# Mutating a nanobody against chorismate mutase

The target was a chorismate mutase from Spirochaetaceae, possibly a single domain of the full enzyme.

Target sequence: MVTAVRGATTVEFDTESDTIDRVLELVDNLFESNKLEEFNIISIIFSVTDDLVAINPAAALRAKGGYGDYPLFCTQEPKSIGALKQAIRVLITWNGDGTKGIPCYLHNAKVLRPDLV

Starting nanobody: QVQLQESGGGLVQAGGSLRLSCAASGGTISSYAMGWFRQAPGKEREFVAASSRSGVLTYYADSVRGRFTISRDNAKNTVYLEMNSLKPEDTAVYYCAAGRYLSSDGNGEEGYLFWGQGTQVTVSS

The predicted pose of the binder on its target:
Amino acid sequence: MVTAVRGATTVEFDTESDTIDRVLELVDNLFESNKLEEFNIISIIFSVTDDLVAINPAAALRAKGGYGDYPLFCTQEPKSIGALKQAIRVLITWNGDGTKGIPCYLHNAKVLRPDLV
Amino acid sequence: QVQLQESGGGLVQAGGSLRLSCAASGGTISSYAMGWFRQAPGKEREFVAASSRSGVLTYYADSVRGRFTISRDNAKNTVYLEMNSLKPEDTAVYYCAAGRYLSSDGNGEEGYLFWGQGTQVTVSS
């Protein structure tokens, strides 16, 4: 059964190292919480705010060799007044067992889902 | 099948440091959560530290937090445990383990599929 989950994080400094760490933190959390297996992944789609340019989040995901063969895609987050700065959002879609996905919102991105702890 | 081999154990004085290594073969650790456990004589095996598959998320037993550091080098297919400020109560056989996921509370052997043979660490007073 096709299942999807969203998550988001922010980057403190627009550097390769901080972006790699924050992307991997976010995706590791989503994989762990949802018990995701590589074979079941359909796609991972990122969006990035235009104030982050140091490294593409899809490249950051692969920087330490842990994530691999499924389609990765990255798009620019739409601009809006008052929007969260230096933010990376992710959508993971997979072949699941019907269990609802567990979202993950980290660092300053927690403001997007204050209803989550 | 992934096979794990620990090394780096030995005898050290209290307050000293050791670095344990866990080399993997027959598979790659990049797809696994990795953990360190320890067992003192006559005691149950207990959780020490764990690392998510990328190494960015780490967890520690309260008894070692601030003194021990888990790290991994996926390119070298190796996980490490750096142990500082060692105490006599850290004396144990230390085991490396690989599993699909970290336990949600980080403390159980549940879910670890592959285990090394262990390396002895002895901390003298």

The site on the target comprised a largely acidic helical surface (Asp21, Leu24, Glu25, Asp28, Asn29, Phe31, Glu32 and Glu38) and the loops from Lys35 to Glu37 and Lys64 to Tyr67. Numbering runs sequentially along each chain and follows no antibody scheme.

Every structure and outcome here came from prediction, and none from measurement. Each mutant was compared with the baseline, the best design up to that point. The first baseline, the starting nanobody, could not be placed reliably on the target.

## R53K

R53K, in CDR2, was computed to be unfavorable and was dropped. Lysine kept the positive charge but gave up arginine's broad guanidinium group. Neither design had a dependable pose, so contacts could not explain the difference.

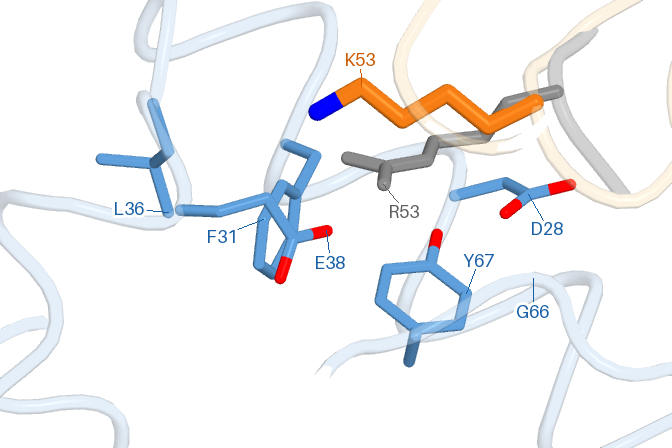
R53K, with the old side chain in gray, the new one in orange and target residues, including Phe31, Glu38 and Tyr67, in blue. Throughout, dashed lines are the polar contacts of just the one model drawn; a bond that most other predictions lack is treated as absent in the text.

## S52T

The CDR2 mutation S52T was computed to be favorable and entered the baseline. The nanobody now took a well-defined pose, with its Thr52 hydrogen-bonding to target Asp28 and resting against Asp28 and Glu32. Threonine adds a methyl group to serine, which may have steadied the hydroxyl beside the acidic helix.

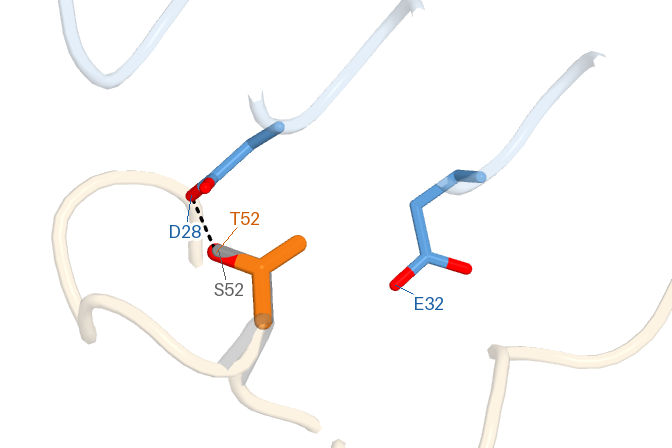
S52T beside target Asp28 and Glu32.

## L102R

In CDR3, L102R was computed to be favorable and was kept. Leu102 had hydrogen-bonded to target Glu32 through its backbone, whereas Arg102 formed a salt bridge with that residue. Binder Arg53 also gained a hydrogen bond to the backbone of target Gly66, so the benefit may have extended beyond the new charge pair.

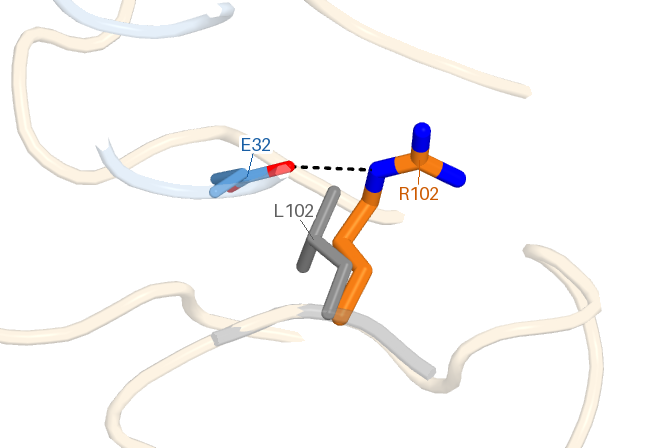
L102R beside target Glu32.

## G55S+Y101V

Together, G55S in CDR2 and Y101V in CDR3 were computed to be strongly unfavorable and were discarded. The pose became uncertain. Binder Tyr101 had lain against target Phe31, Glu32, Lys35 and Leu36, hydrogen-bonding to the backbone of the last two, while binder Gly55 had only grazed target Asp28. Valine's short, nonpolar side chain cannot make those bonds, although the serine may have shared the blame.

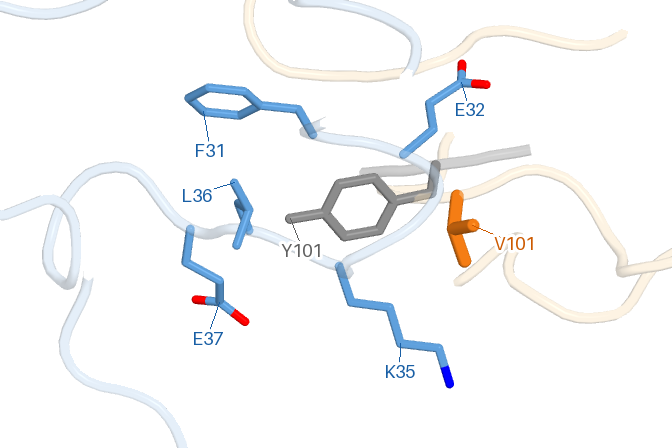
Y101V with target Phe31, Glu32, Lys35 and Leu36.

## R100K

R100K, in CDR3, was computed to be roughly neutral, so the baseline stood. Arg100 had scarcely reached target Glu37, and Lys100 formed a salt bridge with it. Exposed charge pairs often yield little because water already solvates both partners, which may have applied here.

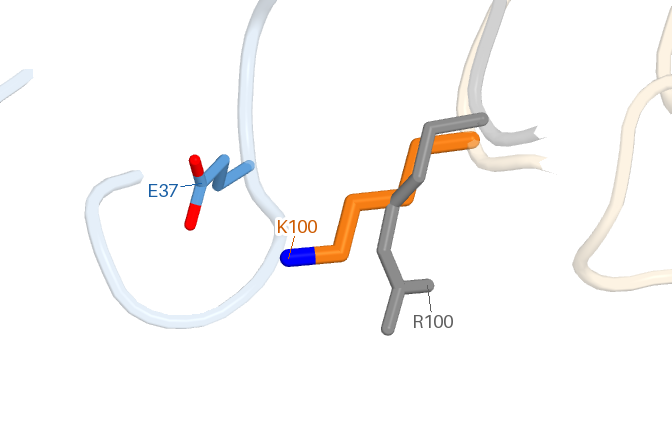
R100K beside target Glu37.

## S30N+Y101H

The pair S30N+Y101H was computed to be favorable, and both mutations were carried forward. In CDR1, Asn30 only brushed target Gly65 and Gly66, as serine had. Binder His101 lost tyrosine's contact with target Phe31 but preserved the other packing and the hydrogen bonds to the Lys35 and Leu36 backbone. A smaller polar ring apparently sufficed, but the contacts did not explain the gain, and neither mutation was tested alone.

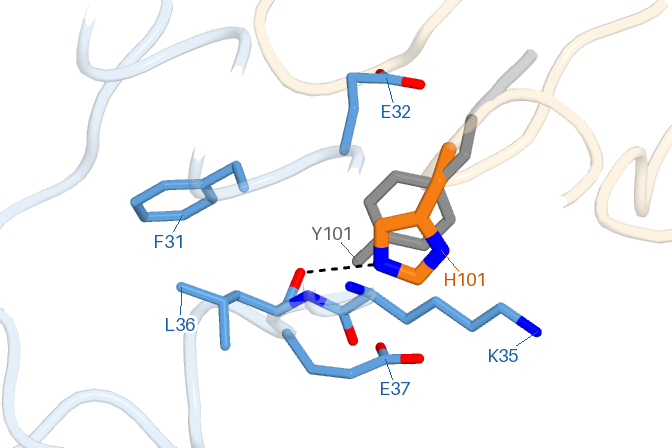
Y101H with target Phe31, Glu32, Lys35 and Leu36.

## R53K+G55S

Combining R53K with G55S was computed to be strongly unfavorable, and neither was kept. Binder Lys53 retained the salt bridge to target Glu38 and the packing against Gly66 and Tyr67, but lost arginine's contact with Phe31 and its hydrogen bond to the Gly66 backbone. Binder Ser55, like glycine, hardly met target Asp28, and binder His101 lost its bond to the backbone of target Leu36.

Arginine's flat, branched tip probably served more partners than lysine could. However, G55S had also appeared in an earlier losing pair, so the cause remained ambiguous.

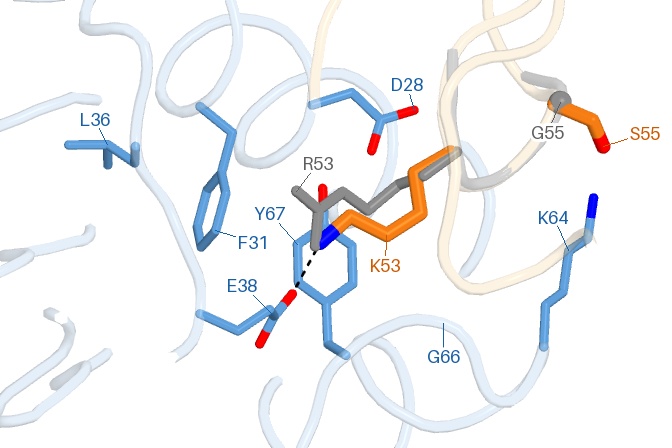
R53K+G55S with target Asp28, Phe31, Glu38, Gly66 and Tyr67.

## T52H

T52H was computed to be highly unfavorable and was rejected. Binder Thr52 had fitted against target Asp28 and Glu32, hydrogen-bonding to the former, but histidine gave no reliable pose. Its ring was probably too bulky so close to the helix.

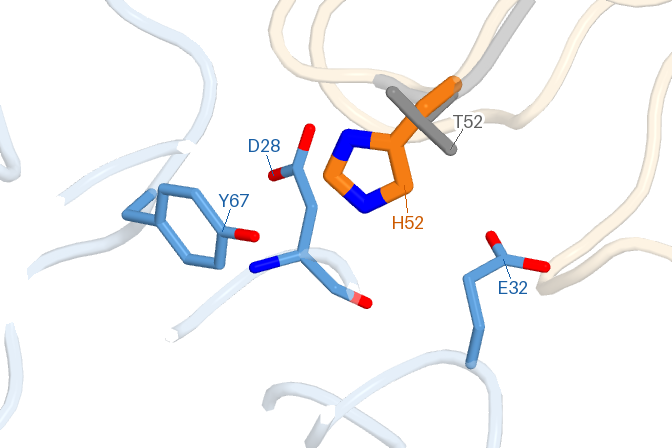
T52H laid onto the earlier design's pose, with target Asp28, Glu32 and Tyr67.

## R102L

The reversion R102L was computed to be favorable and joined the baseline. By this stage, binder Arg102 no longer formed its salt bridge and held target Glu32 only through a backbone hydrogen bond. Leu102 kept that bond, added another from its backbone to target Lys35 and packed against Glu32. Elsewhere, binder Asn30 settled against target Gly65 and bonded to its backbone, while binder Leu57 gained contact with target Asp28.

Both directions of this swap had now been favored. The intervening S30N+Y101H had presumably changed what position 102 needed, which shows why an earlier choice can deserve retesting.

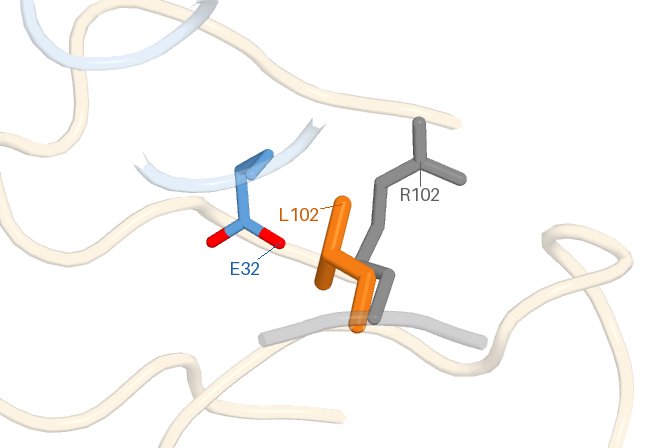
R102L beside target Glu32.

## N30S+L57R

N30S+L57R was computed to be strongly unfavorable, leaving the baseline unchanged. Binder Asn30 had bonded to the backbone of target Gly65, and CDR2 Leu57 had covered target Asp28 and Asn29. The mutant could not be placed with confidence, and the two effects could not be separated. Adding positive charge near an acidic surface was evidently no guarantee of improvement.

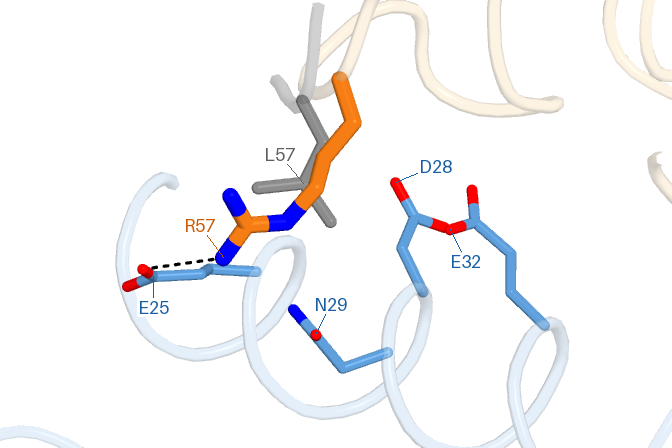
L57R with target Glu25, Asp28, Asn29 and Glu32.

## L57P

L57P was computed to be very unfavorable and was set aside. Leucine's packing against target Asp28 and Asn29 gave way to an uncertain pose. Proline restricts the backbone and lacks leucine's reach, either of which could have unsettled CDR2.

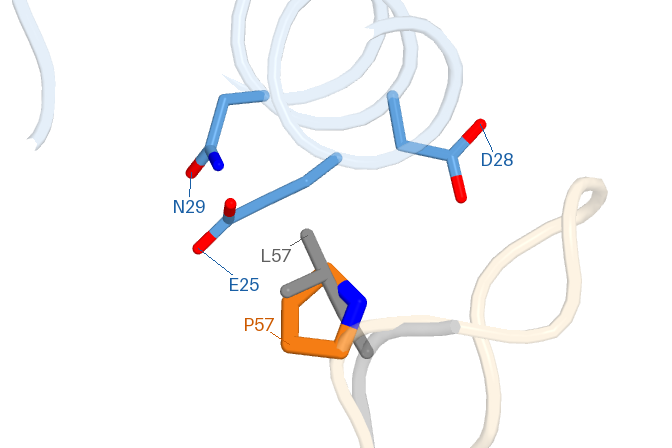
L57P laid onto the earlier design's pose, with target Glu25, Asp28 and Asn29.

## S31T

In CDR1, S31T was computed to be favorable and was retained. Ser31 had made only glancing contact with target Gly66, whereas Thr31 packed against target Glu38, the salt-bridge partner of binder Arg53. The added methyl group plausibly filled a little spare space.

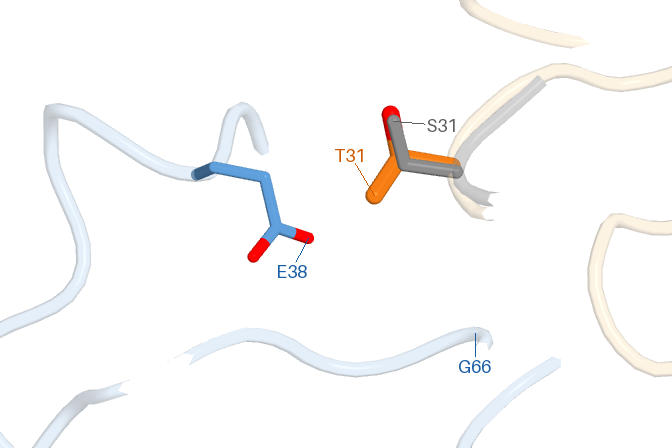
S31T with target Glu38 and Gly66.

## S54Y

S54Y, in CDR2, was computed to be strongly unfavorable and was dropped. Ser54 had nestled against target Leu24 and hydrogen-bonded to Asp28. With tyrosine no dependable pose emerged, suggesting too little room for an aromatic ring.

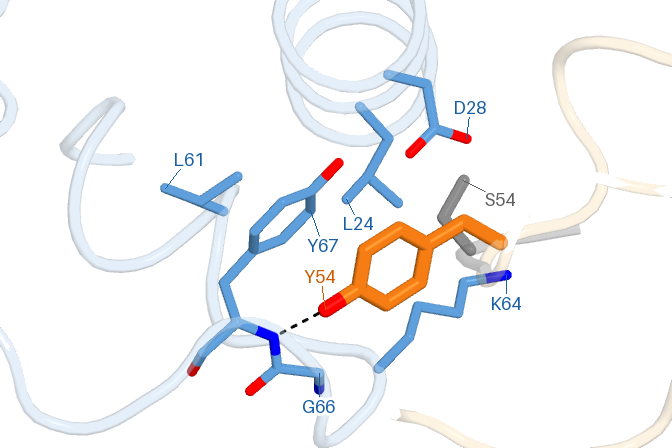
S54Y with target Leu24, Asp28, Leu61, Lys64 and Tyr67.

## S54I

S54I was likewise computed to be strongly unfavorable, so serine stayed. Isoleucine might seem a good partner for target Leu24, but the pose again became unreliable. Extra bulk and the loss of the hydroxyl that bonded to target Asp28 were both plausible causes.

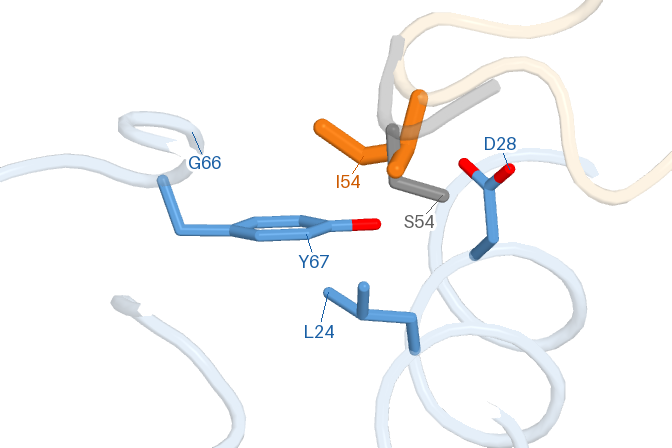
S54I with target Leu24, Asp28, Gly66 and Tyr67.

## T52G

Removing a side chain with T52G was computed to be highly unfavorable, and threonine remained. Binder Gly52 lost the hydrogen bond and packing at target Asp28 and merely skimmed Glu32. In CDR3, His101 gained a bond to the backbone of target Lys35 but lost its packing against Glu32, while binder Leu102 lost its bond to Lys35. Thr52 therefore seemed to help position CDR3 as well.

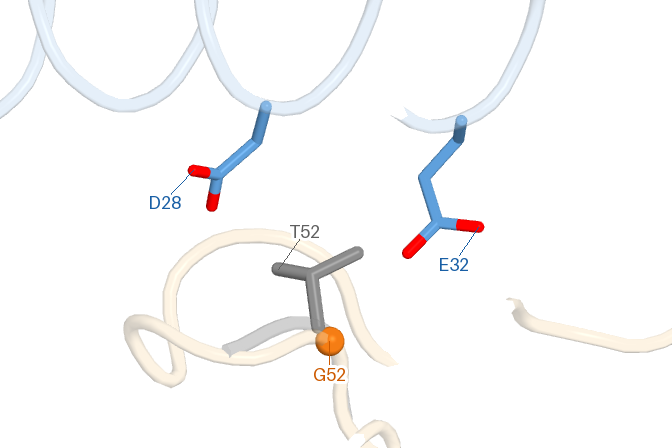
T52G beside target Asp28 and Glu32.

## L102F

L102F was computed to be unfavorable and was not adopted. Binder Phe102 kept the packing and backbone hydrogen bond with target Glu32 but lost the bond to Lys35. Its neighbor His101 gained a bond to the backbone of target Lys35 and stopped packing against Glu32. The larger ring may have nudged CDR3 out of its best fit.

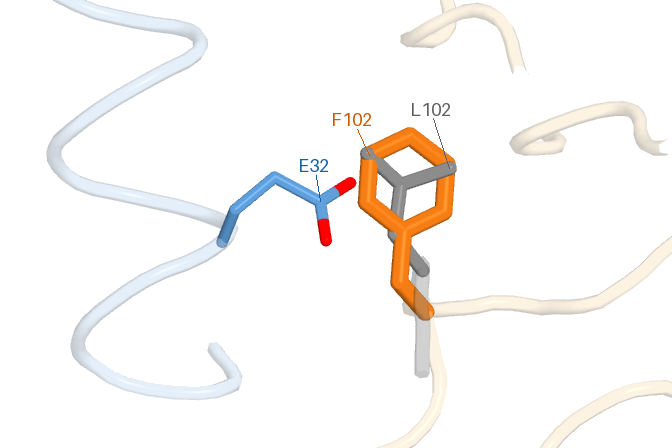
L102F beside target Glu32.

## S54T

S54T was computed to be unfavorable, though less so than S54Y or S54I, and the baseline held. Binder Thr54 preserved serine's contact with target Leu24 and hydrogen bond to Asp28, adding packing against Asp28 and Tyr67. Binder His101 also gained a bond to the backbone of target Lys35. These contacts did not explain the decline, although crowding would fit all three replacements of Ser54.

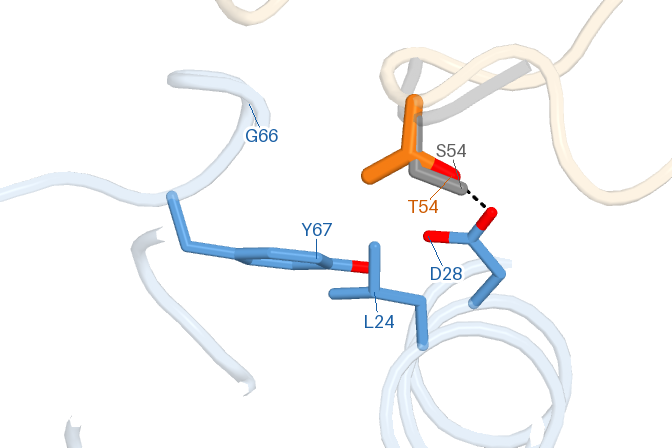
S54T with target Leu24, Asp28, Gly66 and Tyr67.

## The final design and what the target wants

The best design carried S30N+S31T+S52T+Y101H. It was computed to be far more favorable than the start and had a confidently predicted interface.

Final sequence: QVQLQESGGGLVQAGGSLRLSCAASGGTINTYAMGWFRQAPGKEREFVAASTRSGVLTYYADSVRGRFTISRDNAKNTVYLEMNSLKPEDTAVYYCAAGRHLSSDGNGEEGYLFWGQGTQVTVSS

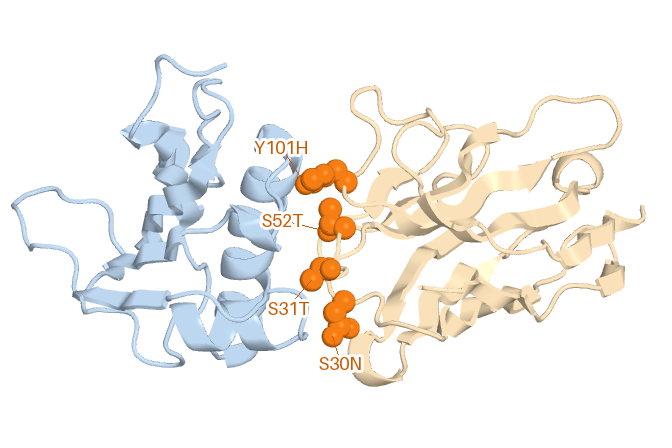
The final complex, with the target in pale blue, the binder in pale orange and side chains that differ from the start as orange spheres.

The predictions favored small hydroxyl side chains facing target Asp28, specifically threonine at binder position 52 and serine at 54. Between them, arginine at 53 paired with target Glu38, packed against Phe31 and Tyr67 and bonded to the Gly66 backbone. Binder Val56, which was never varied, and Leu57 laid aliphatic side chains along the helix.

The target's loops offered mainly backbone hydrogen bonds. Binder Asn30 reached target Gly65, the untested framework residue Asn74 reached target Lys64, and a polar ring at binder position 101 reached target Leu36. The predictions also favored threonine at binder position 31 against target Glu38 and, in the final context, leucine at 102 against target Glu32.

They argued against enlarging binder Ser54, replacing Thr52 with glycine or a ring, and putting proline at 57 or phenylalanine at 102. Lysine at 53 also fared poorly, while G55S, Y101V, N30S and L57R were disfavored only as members of pairs. Overall, the predictions rewarded close fit and well-placed hydrogen bonds more consistently than added charge or bulk.